Student: The target is a gammaproteobacterial DUF559 domain-containing protein, or possibly one domain of it: MTKIYNQKRTKSLRSQLRANMTDPERRLWRYLRKNQLGVKVRRQFGIGRYIVDFYCPAKRLVIEVDGDSHYTEEGMAYDQVRDQYMASLGICVMRFTNQQVMQEMEGVVDVIAAELKK

The starting binder is a nanobody, numbered sequentially along its chain: QVQLQESGGGLVQPGGSLRLSCAASGFTFSLYNMGWFRQAPGKEREFVAASDSVRGRTNYADSVKGRFTISTDNAKNTVYLQMNSLNSGDTAVYYCAAGGTNFLVINRPENYNYWGQGTQVTVSS

A model of the two together, with the target as the first chain:
């Protein structure tokens, strides 16, 4: 059986990303950590060849905080391939902009909490 | 408390047009995907259209493509459904819905957390 989660090929990058989270990622993590929303959320988690910002195994949910490059045509095409891979594994993806996280955190946490209650 | 309130339904002749509105409150509108579903008597609720809040993508049921347009106004916390070239197959109660899941499953009702009570659209000569 092929290992899907936290593969060796991403281990070094996952550790580096955890040590060097962006400011929006750090701010959102403060609300996701310690099971505050009722479920365990992991950060900088490996799924296949990809590293995702946050992952909730119990709900099969990926949460991404995307910089402006994700909203270019190239970034959106890359995310479409990545999202299709996640969907093939039964994993849903939520995406938020840096600005939404920095300026609308209460709403971001509310929509995540609503999704986790499903 | 979350509320979704549809309006703009009514009686219209075949070939006519209507614009449905759905006013939202109790959540940060710009963070949710918005959808329209409809249910004709004796049938299951079916997907009509949806808008992805993050990327602005839209998706339409094949039966309404080219005739219906979904749009949003974040300043008014409102989603719209412009319905053109209406025919008798469009007669139904139309429901507004809000959810936070990714766009690949936006056409499934189980991916929506909140629902309006519906507005009746009747197309008859």
């Amino acid at each position: 059986m092929t290992k899907i989660y936290n593969q060796k090929r991403t281990k070094s990058l996952r550790s580096q990303l955890r040590a060097n989270m962006t400011d929006p990622e750090r701010r959102l993590w403060r609300y996701l950590r310690k099971n505050q929303l009722g479920v365990k959320v992991r950060r900088q988690f490996g799924i296949g060849r990809y590293i995702v910002d946050f992952y909730c195994p119990a709900k099969r949910l990926v949460i991404e905080v995307d910089g402006d490059s994700h909203y270019t045509e190239e970034g959106m095409a890359y995310d479409q391939v990545r999202d299709q891979y996640m969907a093939s594994l039964g994993i849903c993806v939520m995406r938020f902009t840096n600005q939404q996280v920095m300026q609308e955190m209460e709403g971001v946490v509310d929509v995540i909490a609503a999704e986790l209650k499903k | 408390q979350v509320q979704l309130q549809e309006s703009g339904g009514g009686l219209v002749q075949p070939g006519g047009s209507l614009r449905l509105s759905c006013a939202a409150s109790g959540f940060t509108f710009s963070l949710y995907n918005m959808g329209w579903f409809r249910q004709a008597p004796g049938k299951e609720r079916e997907f009509v259209a949806a808008s992805d809040s993050v990327r602005g993508r839209t998706n339409y049921a094949d039966s309404v493509k080219g005739r219906f347009t979904i749009s949003t106004d974040n300043a008014k916390n409102t989603v719209y459904l412009q319905m053109n070239s209406l025919n008798s197959g469009d007669t139904a109660v139309y429901y507004c819905a809000a959810g936070g899941t990714n766009f690949l499953v936006i056409n499934r009702p189980e991916n929506y957390n909140y629902w309006g009570q519906g507005t009746q659209v009747t197309v008859s000569s």

What is the site like?

Tutor: The target offers strand residues 92–95, flanked by helical ones including Tyr71, Asp79, Asp83, Val111 and Glu115, a mix of nonpolar and charged surface. All structures and binding effects here are computed, not measured.

Student: In binder CDR3, Thr101 grazes target Val93 and Glu115. How does Thr101→Val alter the interaction?

Tutor: It is predicted to be enhanced, making this the incumbent. Valine packs against target Glu115, and binder Glu110 gains a backbone hydrogen bond to target Lys118. Replacing a hydroxyl with a methyl probably improves packing without adding bulk.

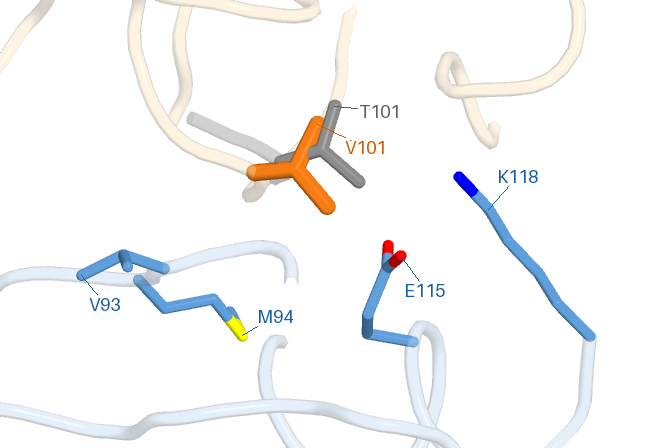
Thr101→Val near target Val93 and Glu115, with the old side chain gray, the new one orange and target residues blue. Throughout, dashed lines are the polar contacts of just the one model drawn; only those that persist from model to model count as bonds in the text.

Student: Val54, in CDR2, lightly touches target Tyr71, Arg95, Phe96, Thr97 and Gln100. How does Val54→Ala compare with the incumbent?

Tutor: It is predicted to match the incumbent, which stays. Alanine keeps those light contacts except Phe96, so valine's extra methyls apparently add little in this design.

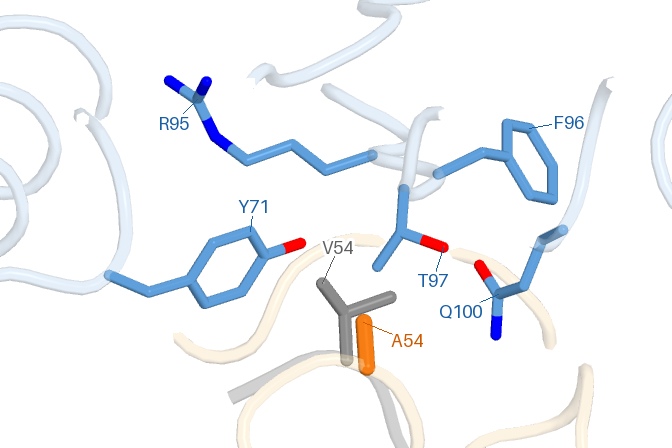
Val54→Ala near target Tyr71, Arg95 and Thr97.

Student: Ser30, in CDR1, brushes target Gln100, while CDR3's Gly100 brushes target Met94 and Val111. How does Ser30→Gly + Gly100→Arg alter recognition?

Tutor: Predicted recognition worsens sharply, with no reliable binding pose. Arginine may be too large and charged for that nonpolar spot, but this mutant alone cannot separate the changes.

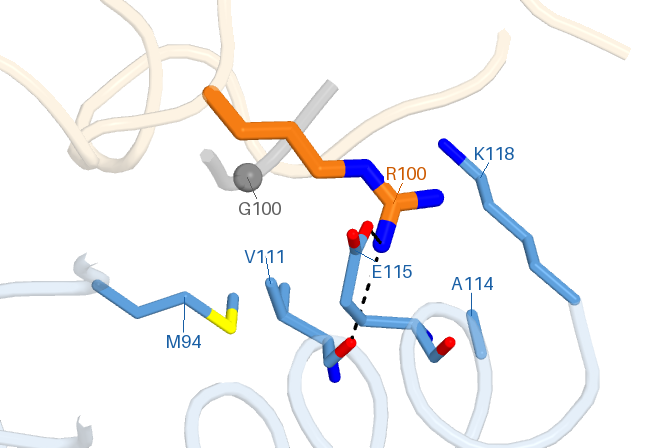
Gly100→Arg near target Met94, Val111 and Glu115.

Student: CDR3's Asn102 lies against target Val93, their backbones hydrogen-bonded. Would you keep Ser30→Gly + Asn102→Asp or drop it?

Tutor: Either way; predicted binding hardly shifts, so the incumbent stays. Gly30 still brushes target Gln100. Asp102 keeps the Val93 contacts and forms a salt bridge with target Arg95, perhaps offset by repulsion from target Asp83. Since Gly30 is tolerated here, Arg100 probably caused the previous loss.

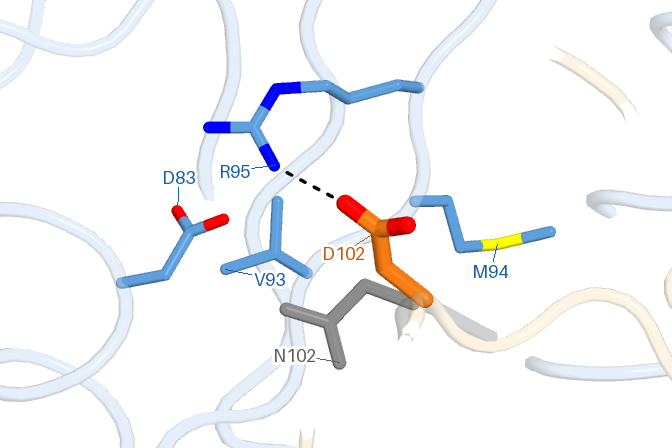
Asn102→Asp near target Asp83, Val93 and Arg95.

Student: Beside Ser30, Leu31 rests on target Gln100, Gly107 and Val108. CDR2's Arg55 forms salt bridges with target Asp66 and Asp79 and leans on Tyr71, near the like-charged Arg95. Does Ser30→Thr + Leu31→Arg + Arg55→Asn damage the interface?

Tutor: Yes, predicted binding suffers badly, and the placement becomes uncertain. Putting charge on a largely nonpolar patch and removing salt bridges could each contribute.

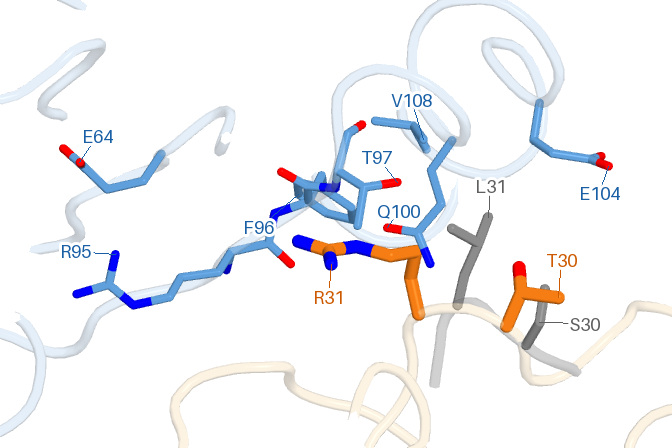
Leu31→Arg and Ser30→Thr, laid onto the earlier design's pose, near target Gln100, Glu104 and Val108.

Student: Ser30 and Gly100 have their light contacts, and CDR3's Asn113 skims target Ala114, Glu115 and Lys118. Is Ser30→Asp + Gly100→Thr + Asn113→Tyr beneficial, detrimental or neutral?

Tutor: Strongly detrimental in the prediction, with no dependable pose. Asp30 might repel target Glu104, or the larger residues might crowd the helix carrying target Val111.

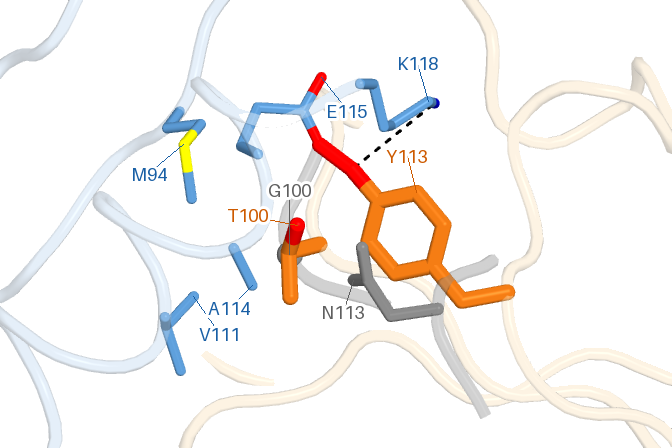
Asn113→Tyr and Gly100→Thr near target Met94, Val111 and Glu115.

Student: CDR3's Tyr112 just reaches target Lys118, as Ser30 does target Gln100. How does Ser30→Glu + Tyr112→Trp alter the interaction?

Tutor: It is predicted to be greatly diminished, with no clear docking position. Again an acid sits near target Glu104, though tryptophan's bulk could equally be responsible.

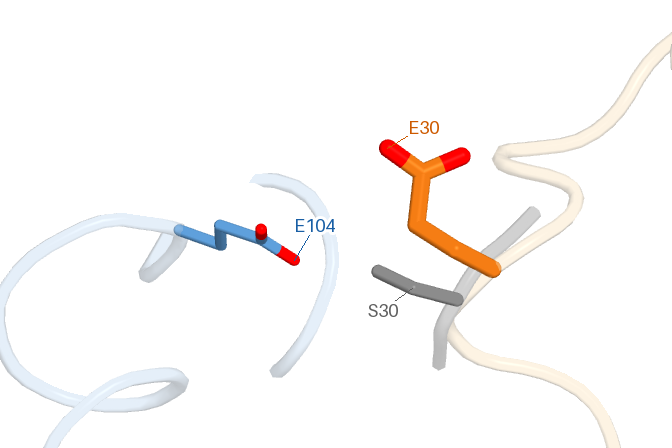
Ser30→Glu near target Glu104.

Student: Leu104, in CDR3, lies against target Asp83 and Gln84. How does Leu104→Lys compare with the incumbent?

Tutor: It is predicted to underperform by far, leaving no trustworthy pose. Although a nearby aspartate might seem to invite lysine, leucine's nonpolar packing against this helix probably matters more.

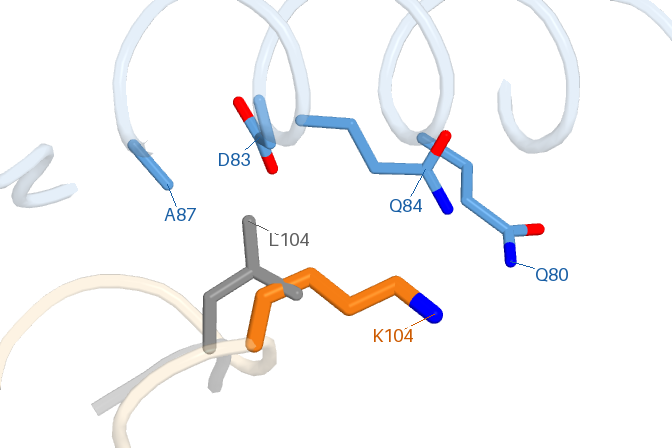
Leu104→Lys near target Gln80, Asp83 and Gln84.

Student: Arg55 pairs with target Asp66 and Asp79, and Asn113 skims the target around Glu115. How does Arg55→Asp + Asn113→Trp alter recognition?

Tutor: Predicted recognition becomes much worse, and the complex is poorly defined. Reversing the charge likely turns attraction into repulsion, though the tryptophan may also interfere.

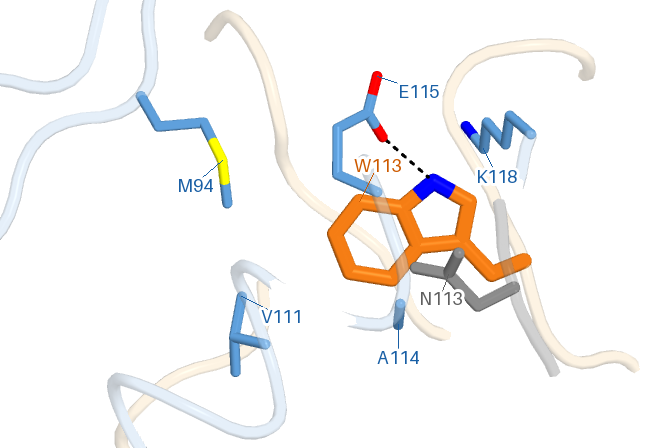
Asn113→Trp near target Ala114, Glu115 and Lys118.

Student: Val101 sits against target Glu115. Would you keep Val101→Arg or drop it?

Tutor: Drop it; predicted binding falls steeply, with no credible pose. Arginine could in principle pair with glutamate, but this spot seems to suit a compact nonpolar side chain.

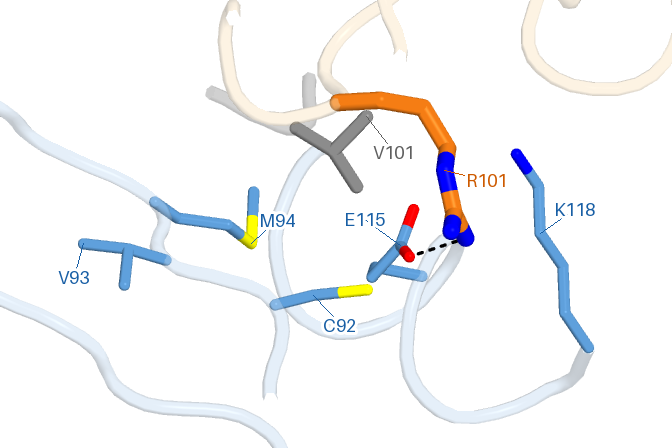
Val101→Arg near target Cys92, Met94 and Glu115.

Student: CDR1's Thr28 grazes target Glu104 and Gly107, Leu31 covers target Gln100, Gly107 and Val108, and CDR3's Tyr114 grazes target Ala114. Does Thr28→Ile + Leu31→Ser + Tyr114→Trp damage the interface?

Tutor: Yes, binding is expected to suffer heavily, and no convincing pose emerges. Losing leucine's packing is a plausible cause, but it is not isolated.

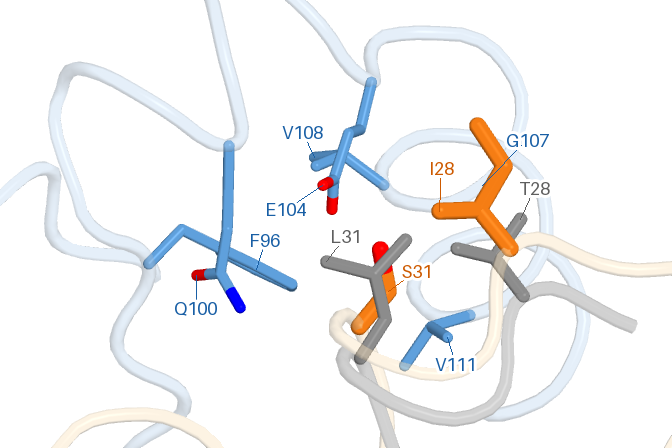
Leu31→Ser and Thr28→Ile near target Glu104, Gly107 and Val108.

Student: Arg57, in CDR2, makes no lasting contact with the target. Which label fits Arg57→Met: beneficial, detrimental or neutral?

Tutor: Beneficial, by prediction, and it becomes the incumbent. Methionine lightly touches target Met76. A nonpolar neighbour may suit that residue, although so faint a contact hardly explains the gain.

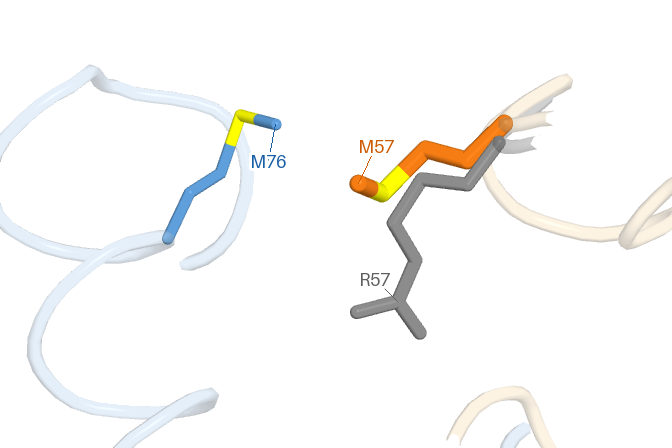
Arg57→Met near target Met76.

Student: Gly100 brushes target Met94 and Val111, while CDR3's Phe103 has no steady contact. How does Gly100→Ala + Phe103→Pro alter the interaction?

Tutor: It is predicted to be enhanced, and both changes carry forward. Ala100 also brushes target Val93 and Glu115, while Pro103 makes no steady contact. Binder Leu31 gains packing on target Phe96 and Val111, and binder Val54 on Phe96, though binder Leu104 leaves target Asp83 and Gln84. Either change might stiffen CDR3, and alanine may fit where larger residues could not.

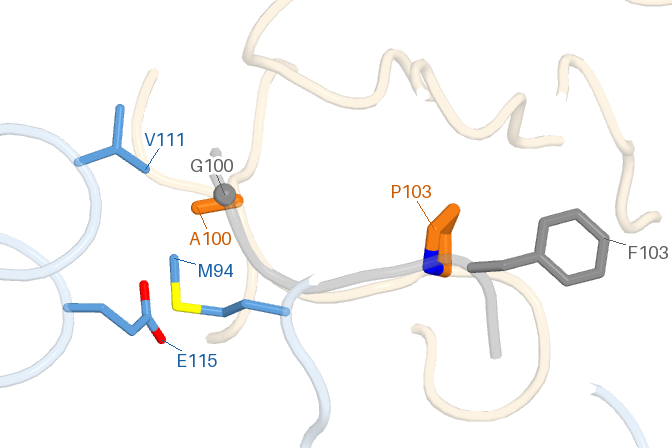
Gly100→Ala and Phe103→Pro, with target Met94, Val111 and Glu115.

Student: Arg55 now forms salt bridges with target Asp79 and Asp83 and lies against Tyr71, Met76 and the like-charged Arg95. How does Arg55→Gly compare with the incumbent?

Tutor: It is predicted to underperform. Glycine makes no lasting contact, and binder Val54 loses its packing on target Arg95 and Phe96. This single change suggests that arginine's charge and reach help hold CDR2 in place.

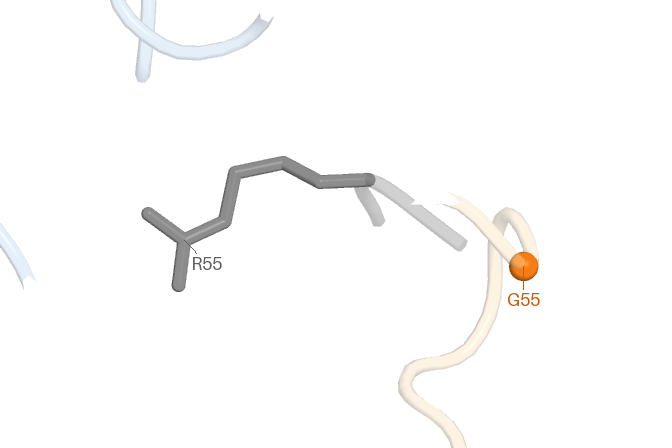
Arg55→Gly, with the old binder laid onto the new pose and no target residue close enough to draw.

Student: Val101 now rests on target Cys92. How does Val101→Gly alter recognition?

Tutor: Predicted recognition worsens greatly, with no reliable placement. Glycine probably removes packing and loosens the loop. Given the threonine and arginine results, both size and nonpolar character seem to count.

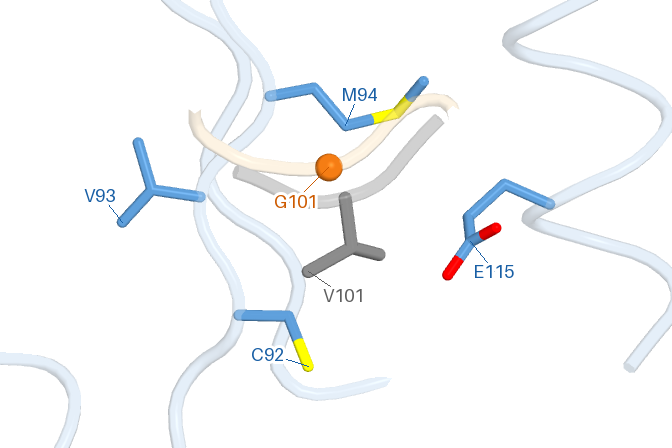
Val101→Gly near target Cys92, Val93 and Glu115.

Student: Val54 lies against target Tyr71, Arg95, Phe96 and Thr97; Ala100 grazes target Val93, Met94, Val111 and Glu115; Tyr112 now has no steady contact. Would you keep Val54→Ile + Ala100→Gly + Tyr112→Val or drop it?

Tutor: Drop it; predicted binding suffers. Ile54 keeps only target Tyr71 and Thr97, Gly100 retains the light contacts, and Val112 brushes target Lys118. Binder Leu31 loses packing on target Val111, as do binder Arg55 and Met57 on target Met76. CDR3 gains packing on target Asp83, Gln84 and Cys92, apparently too little to compensate. No single change can be blamed.

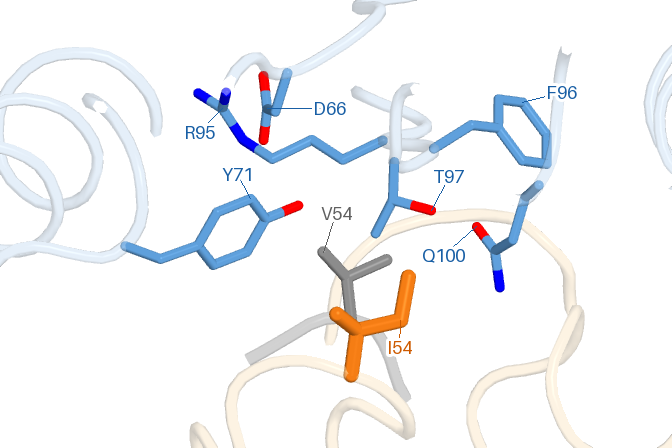
Val54→Ile near target Tyr71, Arg95, Phe96 and Thr97.

Student: In CDR3, Pro103 has no steady contact, Val105 rests on target Asp83, Gln84 and Ala87, and Ile106 on target Ala87 and Cys92. Does Pro103→Arg + Val105→Met + Ile106→Leu damage the interface?

Tutor: No, predicted binding benefits, and this becomes the incumbent. Arg103 packs against target Arg95 despite their like charges, Met105 lies on target Asp83 and Ala87, and Leu106 makes no steady contact.

Binder Ser53 gains a backbone hydrogen bond to target Gln100, binder Arg55 a salt bridge with target Asp68, and binder Asn102 a hydrogen bond to target Val93's backbone. Binder Ser30, Leu31 and Val54 lose contacts with target Gln100, Phe96 and Arg95, respectively. The gain may reflect this wider resettling, so credit stays with the group.

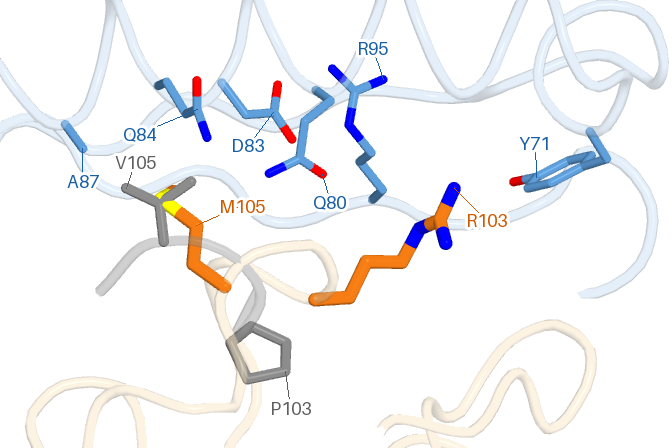
Val105→Met and Pro103→Arg near target Asp83, Ala87 and Arg95.

Student: CDR1's Tyr32 leans on target Val111, Val54 on target Tyr71 and Thr97, and Tyr114 grazes target Ala114. Is Tyr32→Val + Val54→His + Tyr114→Leu beneficial, detrimental or neutral?

Tutor: Strongly detrimental by prediction, with no well-defined pose. Lost aromatic packing or crowding by histidine could each explain it.

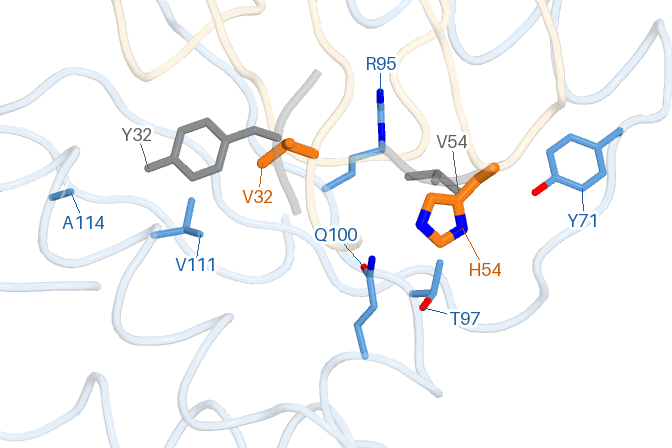
Val54→His and Tyr32→Val near target Tyr71, Thr97 and Val111.

Student: Which design is best overall?

Tutor: The incumbent, carrying Arg57→Met + Gly100→Ala + Thr101→Val + Phe103→Arg + Val105→Met + Ile106→Leu. It is predicted to bind far better than the start, with a confidently modelled interface: QVQLQESGGGLVQPGGSLRLSCAASGFTFSLYNMGWFRQAPGKEREFVAASDSVRGMTNYADSVKGRFTISTDNAKNTVYLQMNSLNSGDTAVYYCAAGAVNRLMLNRPENYNYWGQGTQVTVSS

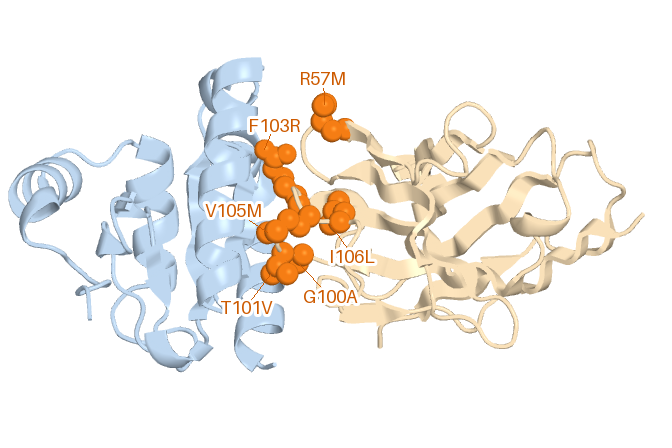
The final complex, with the target pale blue, the binder pale orange and side chains that differ from the start as orange spheres.

Student: So what does this target want from a binder?

Tutor: The predictions favor compact, nonpolar Val101 against target Cys92 and Glu115, beside Asn102 hydrogen-bonding to the strand at target Val93. They favor Arg55 reaching the target's acidic patch, Leu104 against the helix around target Gln80, and Met57 near target Met76. Single changes support the choices at binder positions 55, 57, 101 and 104.

Combined changes give weaker support for nonpolar packing by Leu31 and Tyr32 around target Val111, small residues at binder positions 54 and 100, and the Arg103, Met105 and Leu106 group.

The predictions disfavor glycine at binder position 55 or 101, and positive charge at 101 or 104 despite nearby target acids. Less certainly, avoid acids at binder position 30 and bulky residues at 100 or 113.